The starting design is an antibody Fv, a pair of heavy and light variable domains, that sits across a helix and the adjoining loops of its target, a transcriptional regulator. All structures and binding changes described here come from a computational model assessing predicted interfaces, not from measurement.

Target sequence: MTSTLDQLKKQFDTPCPLVAEVRERYFSHIRTDRHLLREIKAGHIKITVTHLHRSVRTKPVIYLHHLADYLDAQATTAAA

Starting design: VH: QITLKESGPTLVKPTQTLTLTCTVSGFSLTSYAVHWIRQPPGKALEWLGVIYLNGNKDYNAAFMSRLTITKDNSKNQVVLTMNNMDPVDTATYYCARGEYIRQIAAYWGQGTLVTVSS VL: DIQMTQSPSSLSASVGDRVTITCKASQDIDDDLAWYQQKPGKAPKLLIYDATSRFTGVPDRFSGSGYGTDFTFTISSLQPEDIATYFCQQSFLDSRTFGQGTKLEIK

Co-folded model of the target and the binder:
Amino acid sequence: MTSTLDQLKKQFDTPCPLVAEVRERYFSHIRTDRHLLREIKAGHIKITVTHLHRSVRTKPVIYLHHLADYLDAQATTAAA
Amino acid sequence: QITLKESGPTLVKPTQTLTLTCTVSGFSLTSYAVHWIRQPPGKALEWLGVIYLNGNKDYNAAFMSRLTITKDNSKNQVVLTMNNMDPVDTATYYCARGEYIRQIAAYWGQGTLVTVSS
Amino acid sequence: DIQMTQSPSSLSASVGDRVTITCKASQDIDDDLAWYQQKPGKAPKLLIYDATSRFTGVPDRFSGSGYGTDFTFTISSLQPEDIATYFCQQSFLDSRTFGQGTKLEIK
């Protein structure tokens, strides 16, 4: 059985895609990266966001194992 | 029914600390953010800050040196603390529920007027 | 910091008139703009979010348009109960800024 993480590794060419890339694929109902980051900060979306280099103006990333954990958690939640 | 209600002193002396409590009902503080906004008499609304579901916060930069927002989820209470009050801080203070994704204020308390005067 | 400038500051109109209020942002805010109605002695009520979307229960006569820096709020046919002050608000960054308001009166 292929894990969620294994499936995500097939979709992205990095272990830590940009927040923008993750949003376009998995959070398309959220219009902008700003809105996604705000909802993560608020606690509505429980995913760790990482800033790789504090001394460089780099865009935030999401590690695929964190995204996989999020997706698996959503799958175990009963839909009403 | 979703409600928010501000409570606390209506008169504060200059340099004193203001403490206001927002008591919420009809929703959980673990599910929605709460914003604080104020309105000086006859003037525009001023956003003060927000406390999110998970306890993270954002403050208006103009106030962040003297402003603290905290909450107690089990008591349905959000607390605004503002140090070093000045007569220009005289305003009606509102708390409001933030909406998912947009964090806009759809549900407001009735507001409480706080006067800062010697 | 993002400044929001409304015009006009006040206006009078007759029942049934089309009313237009504008709001200009000091920088591009995409469509992260809301419109509120505030009656004297009351808290503001949300009417429009995302520049164009009506909040739940808001009558069809209220509408919004715009993107970027220039935004318009319209009441298609003014009703007596629409007497209020109207505010725009940006939510583009982690802060919020309100316009100074437009007082609407009925002749």

Numbering is sequential along each chain rather than by an antibody scheme, and binder residues are marked heavy or light. The site is rich in positive charge. Light D30, D31 and D32 in CDR-L1 form salt bridges with target R31 and R34, while the CDR-L3 backbone hydrogen-bonds to target R34 and R38. CDR-H3 lies against target R38, E39 and H44. CDR-H2 covers the end of the helix, from target K41 to H44, with heavy D58 pairing with the lysine. Each candidate is made from the best design so far, the baseline, and compared with it.

The first candidate combines heavy S31→P and heavy Y52→F. After these swaps, the predicted affinity for the target is far lower. Heavy S31 only grazes target H44, whereas heavy Y52 rests against target K41 and A42. The variant cannot be placed reliably on the target, so there are no new contacts to inspect. Proline restricts the backbone and phenylalanine lacks the tyrosine hydroxyl, and either change could be responsible. Neither is kept.

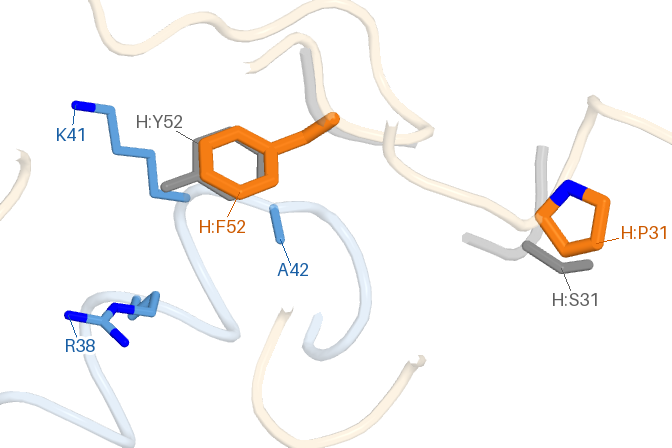
Heavy S31→P and Y52→F with target R38, K41 and A42, showing old side chains in gray, new ones in orange and target residues in blue. In every panel, a dashed line is a polar contact in that particular model; the text follows the consensus of the predictions, so the two can differ.

The light F92→Y variant looks like neither a better nor a worse binder than the baseline in the prediction. Both rings lie against target R34, with a backbone hydrogen bond to the same residue. Tyrosine adds hydrogen bonding to target R34 and, through its backbone, to target R38, yet this brings no clear benefit. Phenylalanine stays.

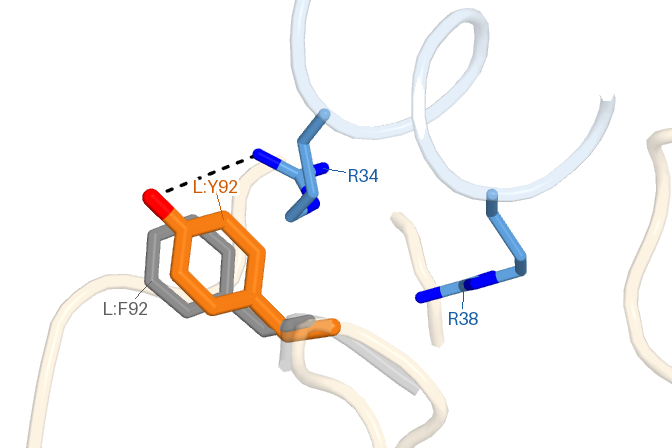
Light F92→Y beside target R34 and R38.

With light L93→S, the modelled engagement with the target likely intensifies. Serine keeps leucine's backbone hydrogen bond to target R38, and neighboring light D94 gains a salt bridge to that arginine. Meanwhile, heavy R102 loses its backbone bond to target R38 and comes near the similarly charged target R31. The smaller, polar serine may let CDR-L3 settle into a better charge pairing. This candidate becomes the baseline.

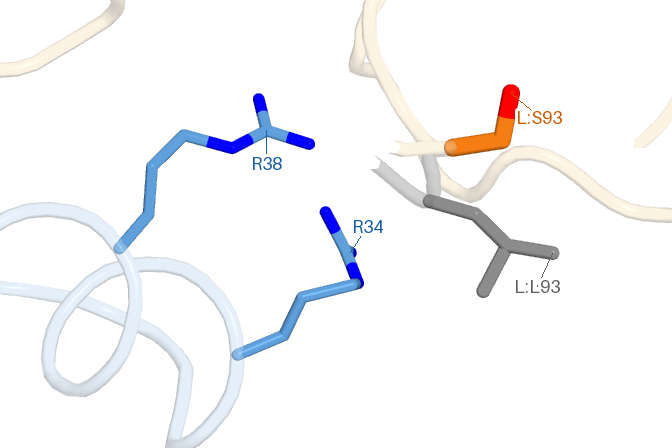
Light L93→S with target R34 and R38.

After heavy L53→V, the computed affinity is about the same. Leucine touches target A42, G43 and H44. The shorter valine still touches the latter two and makes a backbone-to-backbone hydrogen bond with target A42. Either aliphatic side chain appears to suit this spot, and leucine is retained.

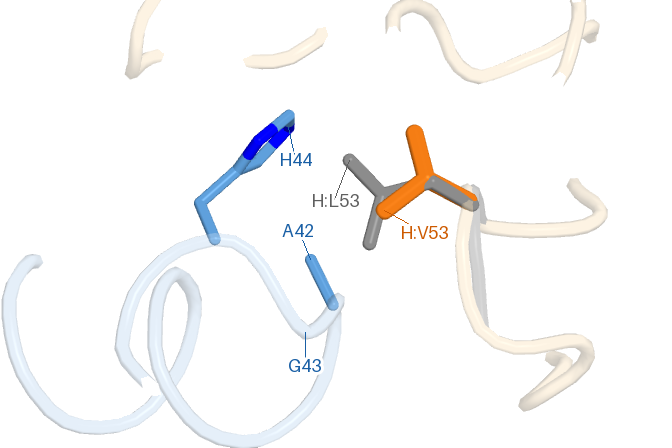
Heavy L53→V beside target A42, G43 and H44.

The light D30→F variant is predicted to be a worse binder than the baseline. Aspartate forms a salt bridge with target R34, while phenylalanine finds no lasting contact. The bridges from light D32 to target R34 and from light D50 to target R31 also disappear, although heavy K57 gains a backbone hydrogen bond to target K41. Replacing one acid with a bulky ring seems to unsettle the wider charge network, and the swap is dropped.

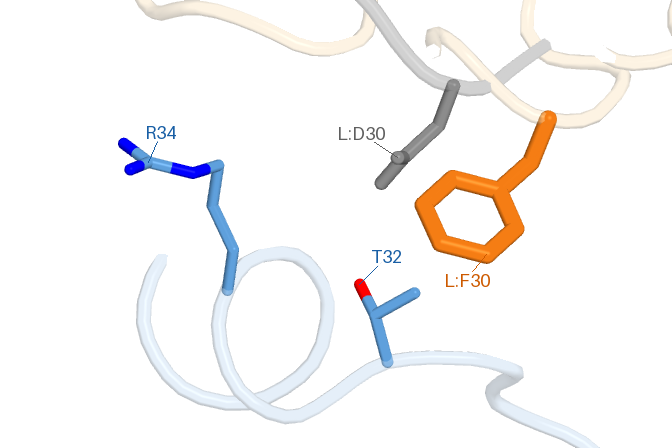
Light D30→F with target T32 and R34.

With heavy R102→Y and heavy Q103→D together, the predicted engagement likely grows stronger. At heavy 102, an arginine close to target R31 gives way to a tyrosine resting on target H35. At heavy 103, a glutamine touching target R38 and hydrogen-bonding to target H44 becomes an aspartate near target E39, another like-charge pairing. Relief of repulsion on a largely positive surface plausibly outweighs that cost, though neither swap can be credited alone. Both enter the baseline.

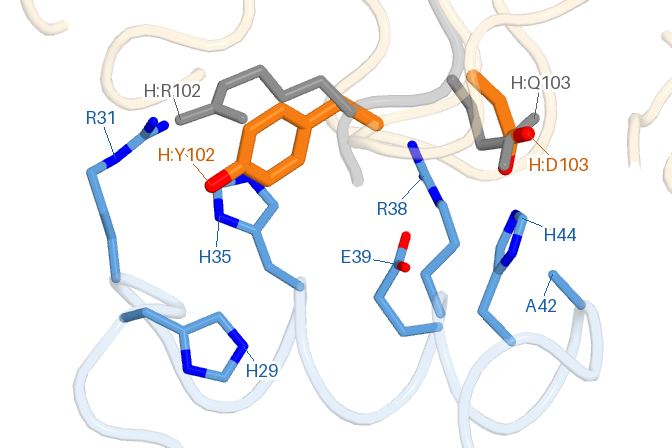
Heavy R102→Y and Q103→D among target R31, H35, R38, E39 and H44.

After heavy L53→P and light D31→N, the expected affinity is lower. Proline still touches target A42 and H44 but lacks leucine's backbone hydrogen bond to target A42, consistent with having no amide hydrogen to donate. Asparagine turns the salt bridge with target R31 into a hydrogen bond from a neutral side chain. Either loss could explain the result, and the pair is set aside.

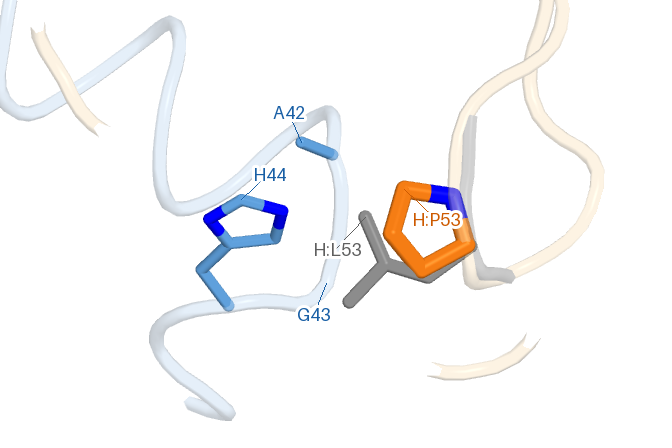
Heavy L53→P beside target A42, G43 and H44.

Light F92→Y, now made on the current baseline, looks in the model like neither a better nor a worse binder. Both residues lean on target R34 and hydrogen-bond to target R38 through the backbone. Those contacts need no hydroxyl, which may be why the rings are interchangeable. Phenylalanine again stays.

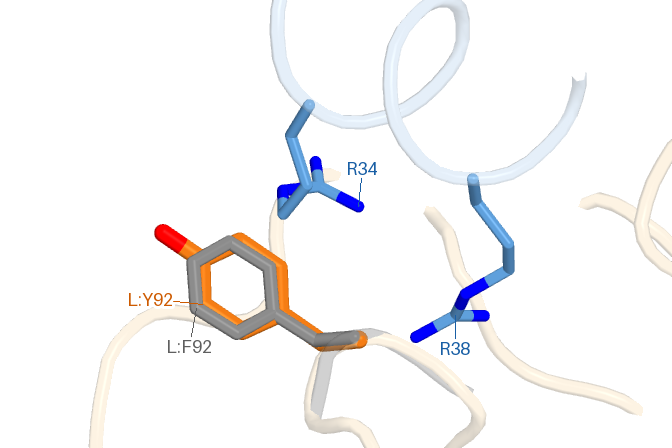
Light F92→Y with target R34 and R38.

With light R96→E, the modelled engagement likely fades sharply. Arginine sits close to target R38, so reversing its charge might seem helpful, but glutamate makes no stable contact with the target. Heavy N56 also stops resting against target K41, while light F92 gains a backbone bond to target R34. These shifts do not readily explain so large a loss. The arginine may help shape the binding loops, and it is kept.

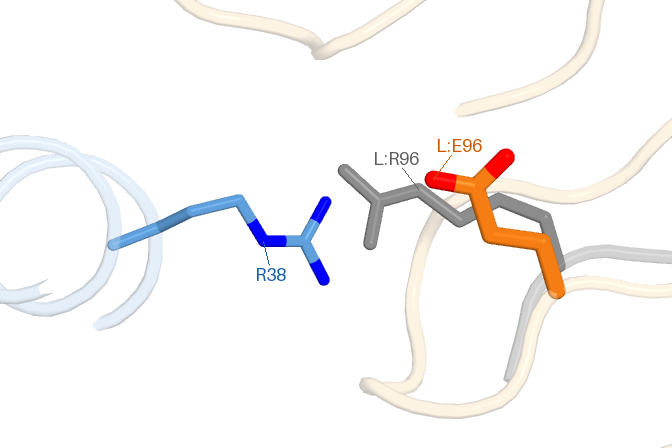
Light R96→E near target R38.

After heavy Y102→V, the predicted affinity is essentially unchanged. Tyrosine lies against target H35, whereas valine has no persistent partner. Elsewhere, heavy D103 shifts from target E39 toward target R38, and some CDR-H2 contacts loosen. The ring thus appears dispensable, suggesting that the earlier paired gain owes more to removing arginine or adding aspartate. The baseline keeps tyrosine.

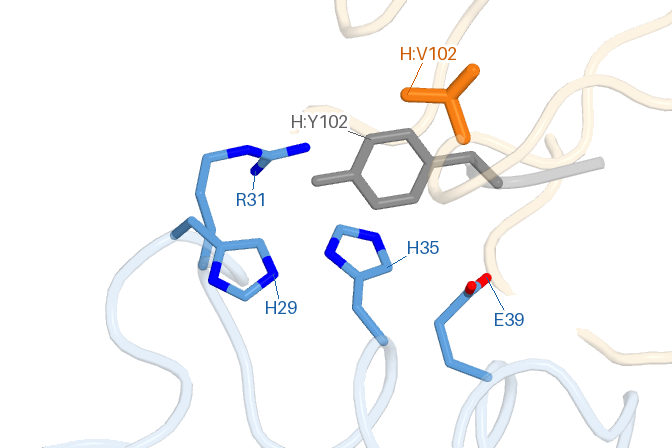
Heavy Y102→V with target H29, R31, H35 and E39.

The candidate carrying heavy N56→L and heavy Y100→F is computed to be a worse binder than the baseline. Leucine still touches target K41 but cannot reproduce asparagine's hydrogen bond to its backbone, and heavy N54 loses its backbone bond to target A42. Phenylalanine preserves tyrosine's contact with target H44. The contacts point toward heavy 56 without isolating it, and neither swap is carried forward.

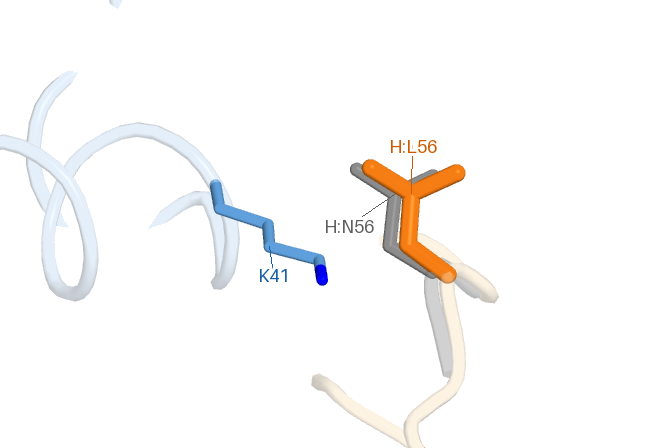
Heavy N56→L beside target K41.

With light S91→T, the predicted engagement likely remains steady. Both residues hydrogen-bond to target R38 through the backbone, so the extra methyl group seems tolerable, even though light S93 loses its own bond to that arginine. Serine remains.

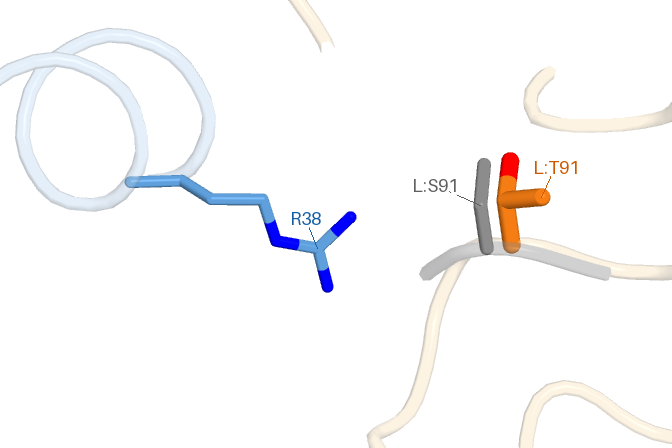
Light S91→T beside target R38.

After heavy N56→Q and light D31→E, the modelled affinity is lower. Each swap lengthens a side chain by one carbon. Glutamate keeps the salt bridge to target R31 and adds close contact, while glutamine touches target K41 but misses its backbone. New CDR-H3 contacts, including a salt bridge from heavy D103 to target R38, do not make up the difference. Asparagine's exact reach may matter at heavy 56, though the paired swap leaves this uncertain. The baseline stands.

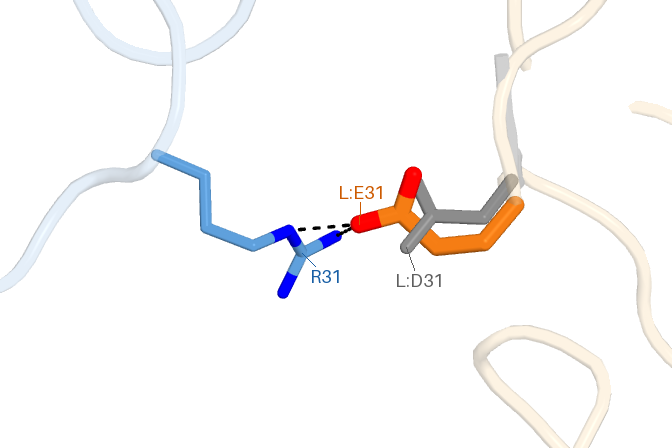
Light D31→E beside target R31.

The variant with heavy D58→W and light S91→W is predicted to be a far worse binder than the baseline. Bulky indoles replace an aspartate paired with target K41 and a serine whose backbone bonds to target R38. No trustworthy arrangement of the complex emerges, so lost charge and crowding are only possible causes. Both swaps are discarded.

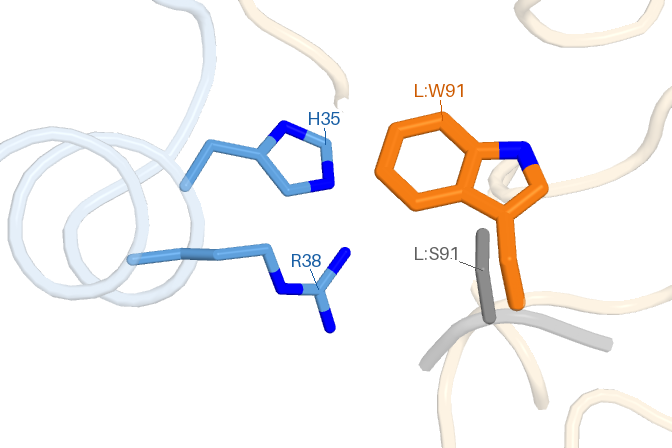
Light S91→W with target H35 and R38.

With heavy D58→W alone, the computed engagement likely falls steeply. Again the binder has no reliable placement. This swap is therefore sufficient for a large loss, plausibly because it removes the partner of target K41 and adds bulk there. The effect of tryptophan at light 91 remains unknown, and heavy D58 stays.

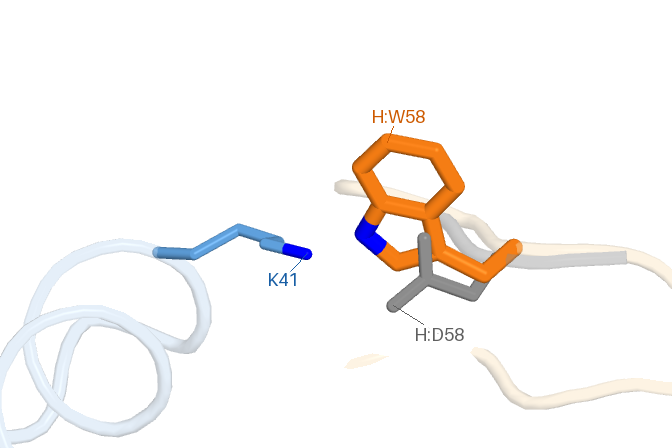
Heavy D58→W near target K41.

After heavy I101→P, the predicted affinity is higher. Isoleucine only brushes target E39, and proline makes no sustained contact, but neighboring heavy Y102 now settles against that glutamate. The benefit is probably indirect, with proline holding CDR-H3 in a shape that suits the helix. The swap joins the baseline.

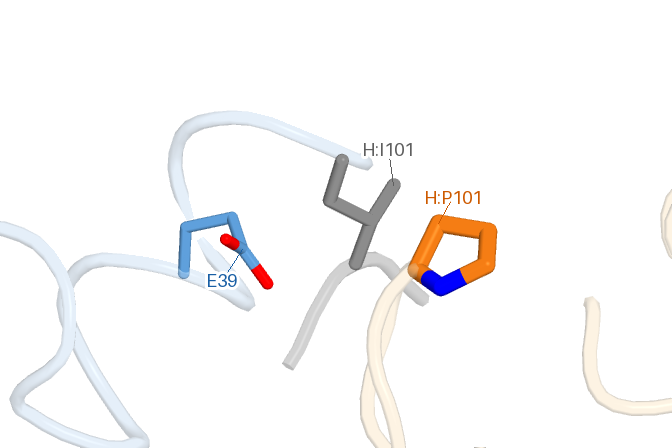
Heavy I101→P near target E39.

The candidate with heavy N56→Y and light D32→Y looks like a far worse binder than the baseline in the model. Light Y32 keeps the contacts with target H35 but gives up aspartate's salt bridges to target R31 and R34. Heavy Y56 touches target K41 without bonding to its backbone, and heavy Y52 and K57 lose their contacts with that lysine. A new salt bridge from light D94 to target K41 apparently cannot offset disruption at both ends of the site. The loss cannot be assigned to one swap, and neither is kept.

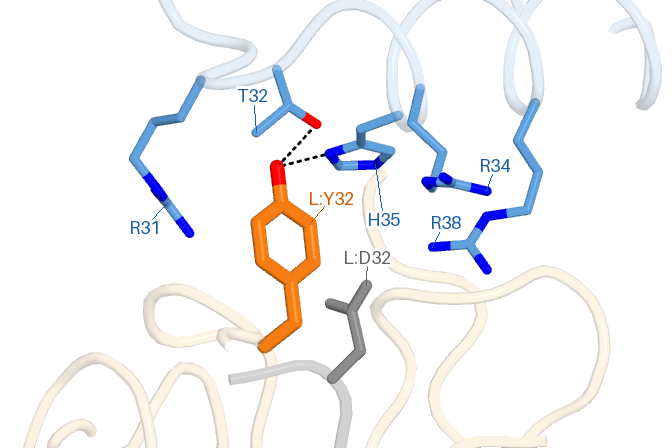
Light D32→Y among target R31, T32, R34, H35 and R38.

The best design of the series carries light L93→S and heavy I101→P, R102→Y and Q103→D. Its interface is modelled with confidence, and it is predicted to bind far better than the starting design.

Final design: VH: QITLKESGPTLVKPTQTLTLTCTVSGFSLTSYAVHWIRQPPGKALEWLGVIYLNGNKDYNAAFMSRLTITKDNSKNQVVLTMNNMDPVDTATYYCARGEYPYDIAAYWGQGTLVTVSS VL: DIQMTQSPSSLSASVGDRVTITCKASQDIDDDLAWYQQKPGKAPKLLIYDATSRFTGVPDRFSGSGYGTDFTFTISSLQPEDIATYFCQQSFSDSRTFGQGTKLEIK

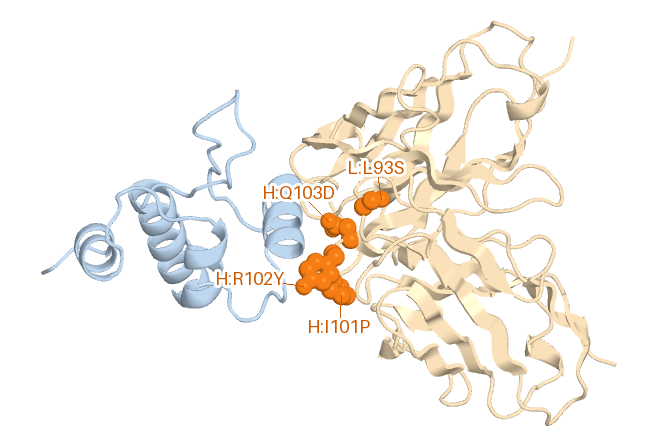
The whole final complex, with the target in pale blue, the binder in pale orange and side chains that differ from the start as orange spheres.

The predictions favor a binder that meets this target's positive side chains with well-placed acids. Light D30, D31, D32 and D50 surround target R31 and R34, light D94 pairs with target R38, and heavy D58 pairs with target K41. CDR-L3 also holds target R38 through its backbone, and does well with serine or threonine at light 91, phenylalanine or tyrosine at light 92, and serine at light 93. At the end of the helix, the favored arrangement has heavy Y52, leucine or valine at heavy 53, and asparagines at heavy 54 and 56 reaching the target backbone. In CDR-H3, the model prefers proline at heavy 101 and an uncharged residue at heavy 102 alongside aspartate at heavy 103.

The same predictions argue against replacing interface aspartates with aromatic rings, most clearly at heavy 58 and light 30. Every candidate that replaces heavy N56 fares worse, as do those with proline at heavy 31 or 53, although each includes a second swap. Added negative charge is not favored everywhere either: light R96 is strongly preferred to glutamate, even beside target R38.